The target was a ketosteroid isomerase homolog from Alphaproteobacteria.

Target sequence: MSDIAELEAAENARCNALMNNDVDGLAAMLADDLAHVHLNGNVDGKDAYLAGVRDRFRFLSVRRDNLQIRVIGDTAVMIGDLIQQTRTLETNTDFDIKAVTTQVWARQNGKWTLNTCHNALPA

Starting nanobody binder, numbered sequentially along the chain: EVQLVESGGGLVQAGDSLRLSCTASGRDIDYLIIAWFRQAPGKEREFVSVIIPLLGRTDYADSVRGRFSISADSAKNTVYLQMNSLKPEDTAVYYCAVSPTITGGDRSRPELYDHWGQGTQVTVSS

Structure prediction before any mutation:
């Protein structure tokens, strides 16, 4: 399987883990030093990000479109659209996000893990 | 289903201040795009201001920038429009409107908003 095919499968698995609320599976896909940059500019590390997935939100649908992937040795940069439908647990209400998301993946011991995820509003 | 109720309109004199309220039910305003529009008699509906509480973002039409201020009170599920230094040309029916999709683009366009209040009249006499 090519590096591109592996990265596409890894991102698909990450989206599925979100939609299934599979927090342990998601944690296995994330670097220990993950930086997750939210649309409002707040930056979560791995534990804070996973706590949000576990305790604050449900992800009703998560889709990536128009992914551009560049592999540079054991690092990959992935950029594309994020379209997701989210439910807040505090108020049990739904909202949608349409963003452009950049991700940096790192291969360690033959496995791609997500190191950085940065969300931005599209133009 | 979201329901929106505007209040706080009235008759004031030029230079006065007025505060409009938009109270939502059925949805949490923290996760909405909420905008104020206004419509004067015989005119098209005009963008006034927008707030996106999730993102901490606000914006204003050039005609009201520096005079109007938009804010949100999550505990009351209410968005406010503070209108200072009112002018006769601010006379209009003011509407609040919401979109449940957090995204970019031109938020001044009325067609991006799914739900609208019934409006509240503001009249500014000279």
């Amino acid at each position: 399987m090519s590096d591109i095919a592996e990265l596409e499968a890894a991102e698909n698995a990450r989206c599925n883990a979100l939609m299934n609320n599979d927090v342990d599976g998601l944690a296995a896909m994330l670097a220990d030093d993950l930086a997750h940059v939210h649309l409002n500019g707040n930056v979560d590390g791995k534990d804070a990000y996973l706590a949000g997935v576990r305790d604050r939100f449900r992800f009703l649908s998560v889709r990536r479109d128009n992914l551009q992937i560049r592999v540079i040795g054991d690092t990959a940069v992935m950029i594309g659209d994020l379209i997701q439908q989210t439910r807040t647990l505090e108020t049990n209400t739904d909202f949608d996000i349409k963003a452009v998301t950049t991700q940096v993946w790192a291969r360690q011991n033959g496995k791609w893990t997500l190191n950085t995820c940065h969300n931005a509003l599209p133009a | 289903e979201v329901q929106l109720v505007e209040s706080g309109g009235g008759l004031v004199q030029a230079g006065d201040s007025l505060r409009l309220s938009c109270t939502a039910s059925g949805r949490d305003i923290d996760y909405l795009i909420i905008a104020w529009f206004r419509q004067a008699p015989g005119k098209e509906r005009e963008f006034v201001s927008v707030i996106i509480p999730l993102l901490g973002r606000t914006d204003y039409a050039d005609s009201v920038r520096g005079r109007f201020s938009i804010s949100a009170d999550s505990a009351k599920n209410t968005v406010y429009l503070q209108m200072n230094s009112l002018k006769p040309e601010d006379t209009a029916v003011y509407y609040c409107a919401v979109s449940p999709t957090i995204t970019g683009g031109d938020r001044s366009r009325p067609e991006l908003y799914d739900h609208w209040g019934q409006g509240t009249q503001v009249t500014v006499s000279s």

Every structure and binding outcome here was computed rather than measured.

## Variant 1: I102L

We began in the binder's CDR3, where I102 formed backbone hydrogen bonds with target strand residues D96 and K98. With I102L, the predicted interface was worse than that of the parent sequence.

Leucine kept both bonds and added packing against target F95 and I97, so the contacts did not explain the drop. Perhaps isoleucine's β-branched side chain better suited an extended backbone.

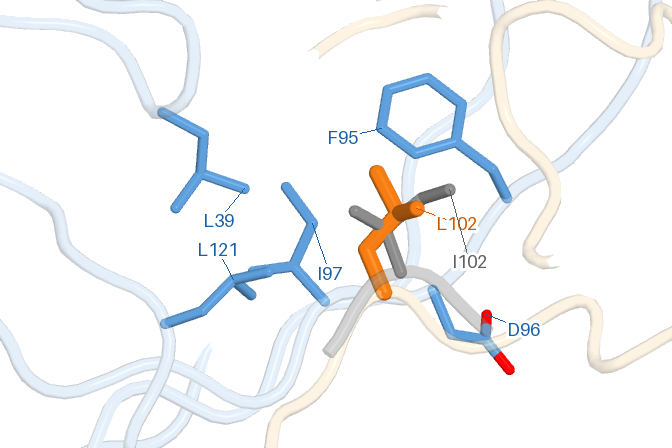
I102L near target F95, D96 and I97, with the old side chain gray, the new one orange and target residues blue. In every panel, a dashed line is a polar contact in that particular model; the text follows the consensus of the predictions, so the two can differ.

## Variant 2: L55S/I102A

Next came L55S/I102A. In CDR2, L55 had rested against target loop residues L39, N40 and L121, while I102 paired with the strand. In the model, the combination appeared highly detrimental to binding.

No reliable pose emerged. Shrinking two hydrophobic side chains may have weakened two footholds at once, though their effects could not be separated.

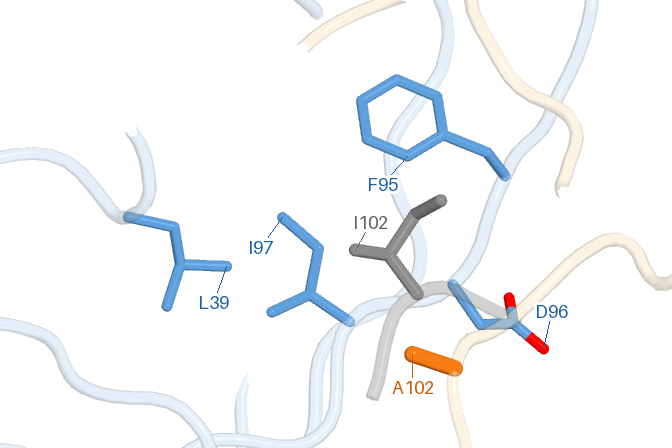
I102A beside target L39, F95, D96 and I97, with the variant laid onto the earlier pose.

## Variant 3: D28G/Y31F/L54G

In CDR1, D28 had grazed target T91 and T93, and Y31 had packed against target T88 and F95. L54, in CDR2, had brushed target N40. In silico, D28G/Y31F/L54G lowered affinity sharply.

The binder could not be placed with confidence. Two new glycines may have loosened the loops, but the lost tyrosine hydroxyl could also have mattered.

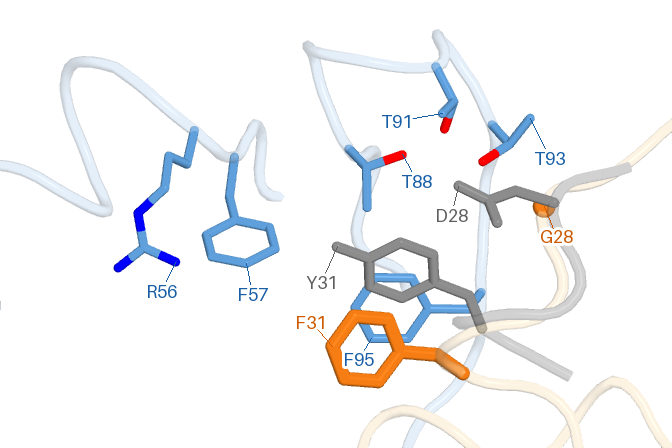
Y31F and D28G with target T88, T91, T93 and F95.

## Variant 4: L112F

L112F enlarged a CDR3 residue that had no lasting contact with the target. Predicted binding was better than that of the parent sequence, and we carried the replacement forward.

Phenylalanine made no steady contact either, but other positions shifted. Binder D28 gained a backbone hydrogen bond to target T93, L32 packed against that same threonine, and L54 gained a backbone bond to target N40. Meanwhile, binder L55 lost its packing on target N40 and L121, as did binder T101 on target D96. The benefit was presumably indirect, perhaps through how the loops were supported.

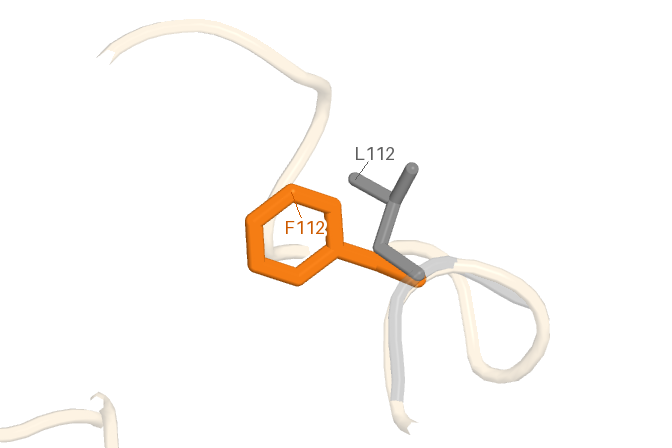
L112F, with the old binder laid onto the new pose and no target residue close enough to draw.

## Variant 5: Y31V/L32D/L54A

Binder Y31 now hydrogen-bonded to target R56 and lay against target F57, T88 and F95, while L32 and L54 held their new contacts with target T93 and N40. With Y31V/L32D/L54A, the computed interface improved, and this became the parent sequence.

V31 packed against target T93 and F95, D32 had no steady contact, and A54 only skimmed target N40. Binder R27 regained a hydrogen bond to the target D94 backbone, D28 traded its backbone bond to target T93 for a bond to T91, and L55 returned to target N40. A smaller residue at 31 may have let CDR1 settle against the strand, although this variant alone could not assign credit.

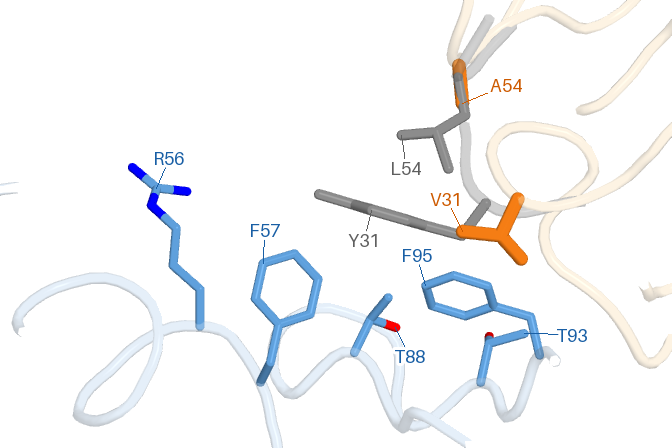
Y31V and L54A with target R56, F57, T88, T93 and F95.

## Variant 6: L55M/P100S/R107E

Binder L55 lay against target L39, N40 and L121. In CDR3, P100 shared a backbone hydrogen bond with target D96, and R107 lightly touched target L121. L55M/P100S/R107E appeared very damaging to predicted binding.

Methionine kept target L39 and L121 but lost N40, serine kept the backbone bond, and glutamate made no lasting contact. These modest changes hardly explained so large a drop. Lost proline rigidity or the charge reversal may have contributed.

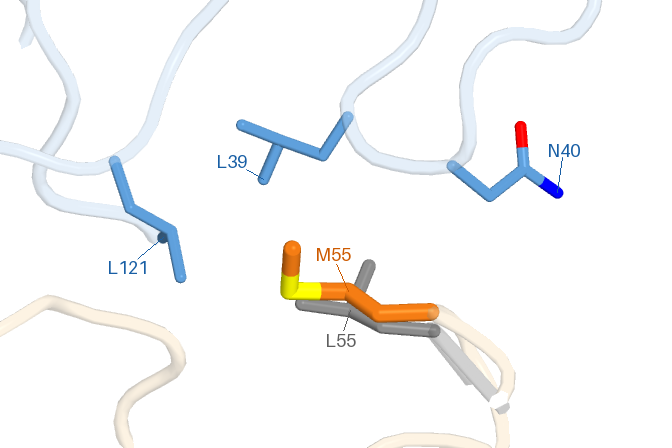
L55M beside target L39, N40 and L121.

## Variant 7: D28S

D28S shortened a binder residue that hydrogen-bonded to target T91 and packed against both T91 and T93. In silico, it lowered affinity.

Serine retained only the packing on target T91. Its small, neutral hydroxyl probably could not match the reach and hydrogen-bonding ability of a carboxylate.

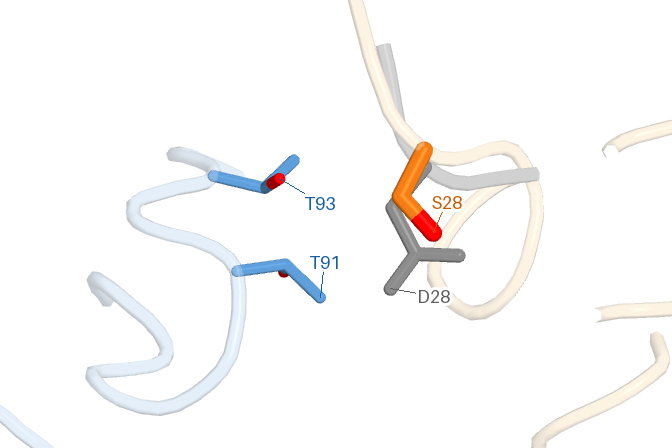
D28S beside target T91 and T93.

## Variant 8: T101W

T101, in CDR3, sat against target D96 and K98. After T101W, modelled binding was far worse than that of the parent sequence.

There was no trustworthy pose to inspect. A bulky indole may have been hard to fit beside two charged residues while preserving the neighbouring backbone pairing.

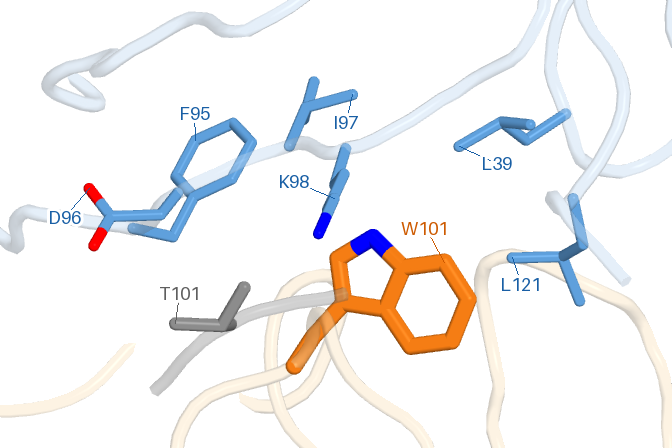
T101W near target F95, D96, I97 and K98.

## Variant 9: V31A/T101I

V31A/T101I trimmed the binder's contact with target T93 and F95 and removed its hydroxyl beside target D96 and K98. The predicted interface was much worse than that of the parent sequence.

Again, the pose was uncertain. Together with T101W, this suggested a preference for a small polar residue at 101, but reduced packing at 31 could equally have been responsible.

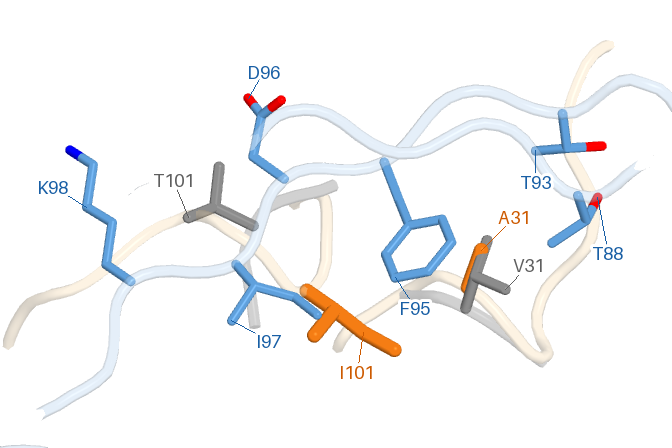
T101I and V31A near target T93, F95, D96 and K98, with the variant laid onto the earlier pose.

## Variant 10: P100L

We returned to binder P100 and its backbone bond with target D96. P100L appeared detrimental to binding in the model.

The bond survived, as it had with serine, so the contacts offered no explanation. Proline's ring may have held CDR3 in a shape ready to pair with the strand.

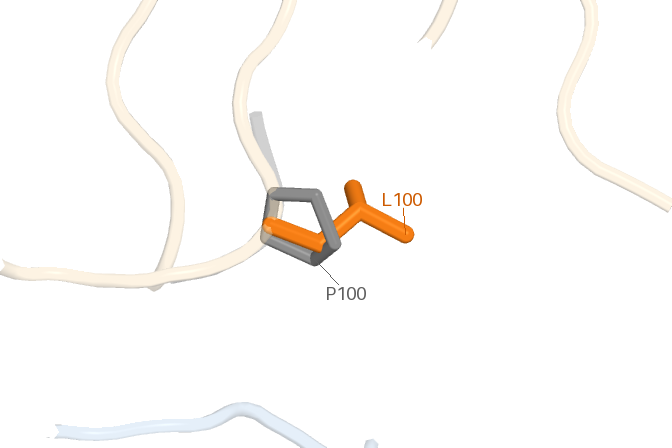
P100L, with no target residue close enough to draw.

## Variant 11: D28T

D28T altered the aspartate that bonded to target T91 and packed against T91 and T93. In silico, affinity fell steeply.

Threonine hydrogen-bonded to target T93 instead and lost the packing. Both hydroxyl replacements had therefore given up the bond to T91, which pointed to its importance. Threonine's branching may have imposed a further cost.

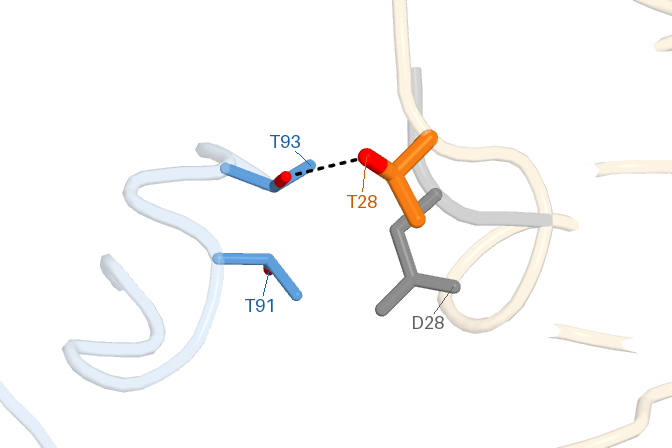
D28T beside target T91 and T93.

## Variant 12: V31Y

V31Y restored the original tyrosine where valine had been packing against target T93 and F95. Predicted binding was worse than that of the parent sequence.

Tyrosine kept target F95 but exchanged T93 for T88. This single reversal showed that valine was preferred in this background, plausibly because a compact side chain fitted better between T93 and F95.

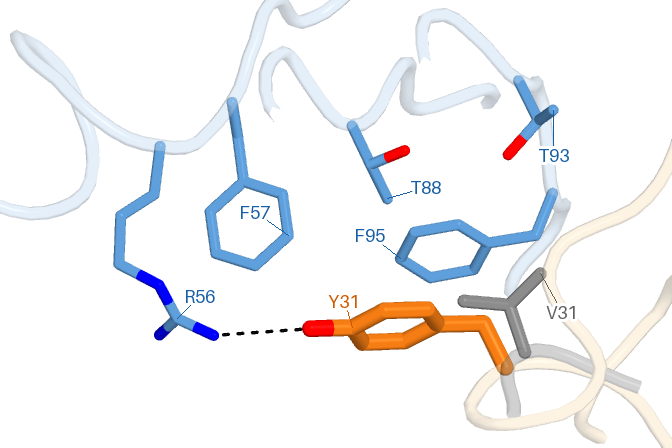
V31Y with target T88, T93 and F95.

## Variant 13: R57I

The binder's R57, in CDR2, made only glancing contact with target L39 and L121. With R57I, the computed interface was poorer than that of the parent sequence.

Isoleucine just brushed target L121. So small a contact change explained little, and the position may simply have disfavored a branched hydrophobic residue.

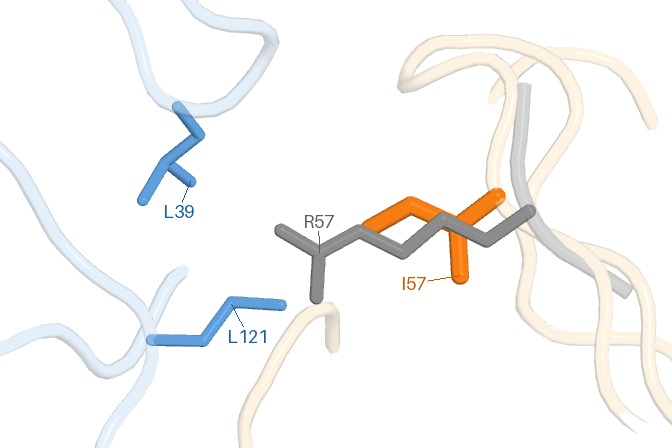
R57I near target L39 and L121.

## Variant 14: R57K

R57K kept the positive charge at that same position near target L39 and L121. It appeared inconsequential for predicted binding, and the parent sequence kept its arginine.

Like isoleucine, lysine grazed only target L121. Losing the touch on L39 was thus unlikely to explain the R57I result. Charge or a long, flexible side chain seemed more relevant.

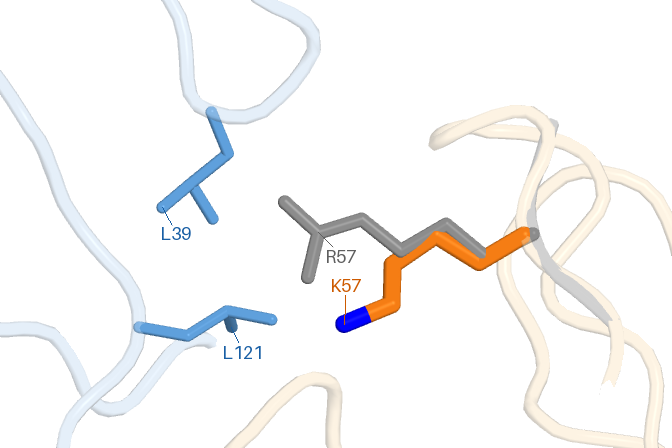
R57K near target L39 and L121.

## Variant 15: A54L/E111D

Binder A54 skimmed target N40, and E111, in CDR3, had no steady target contact. In silico, A54L/E111D raised affinity, and both replacements were kept.

The restored leucine now packed against target F95, while D111 still made no lasting contact. Extra hydrophobic cover on the phenyl ring was a plausible reason, though neither replacement was tested alone in this background.

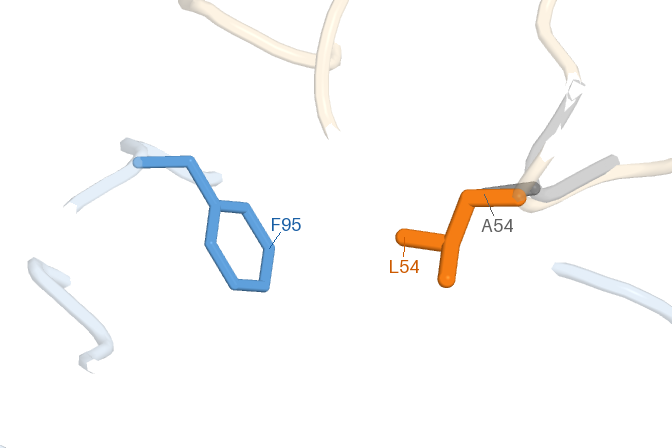
A54L beside target F95.

## What the predictions favored

The best design overall was variant 15, which differed from the start by Y31V/L32D/E111D/L112F. It had a confidently modelled interface and far better predicted binding than the starting nanobody.

Final sequence: EVQLVESGGGLVQAGDSLRLSCTASGRDIDVDIIAWFRQAPGKEREFVSVIIPLLGRTDYADSVRGRFSISADSAKNTVYLQMNSLKPEDTAVYYCAVSPTITGGDRSRPDFYDHWGQGTQVTVSS

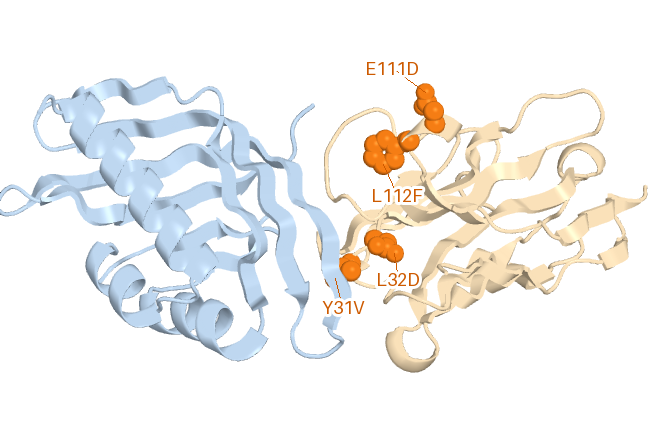
The final complex, with the target pale blue, the binder pale orange and side chains that differ from the start as orange spheres.

The predictions favored a binder that followed the target strand from T93 to K98. In CDR3, P100, I102 and T103 hydrogen-bonded to the backbone of target D96 and K98. Rigid proline was preferred at 100, small polar threonine at 101 and β-branched isoleucine at 102.

In CDR1, R27 bonded to the target D94 backbone, aspartate at 28 reached target T91, and compact valine at 31 covered target T93 and F95. In CDR2, hydrophobic leucines at 54 and 55 met target F95 and the L39, N40 and L121 patch, respectively. Either arginine or lysine served at 57, and phenylalanine at 112 seemed to help indirectly.

The predictions argued against serine or threonine at 28, tyrosine at 31, isoleucine at 57, leucine at 100 or 102, and tryptophan at 101. They also disfavored the combinations that put glycines at 28 and 54 or shrank 55 and 102 together.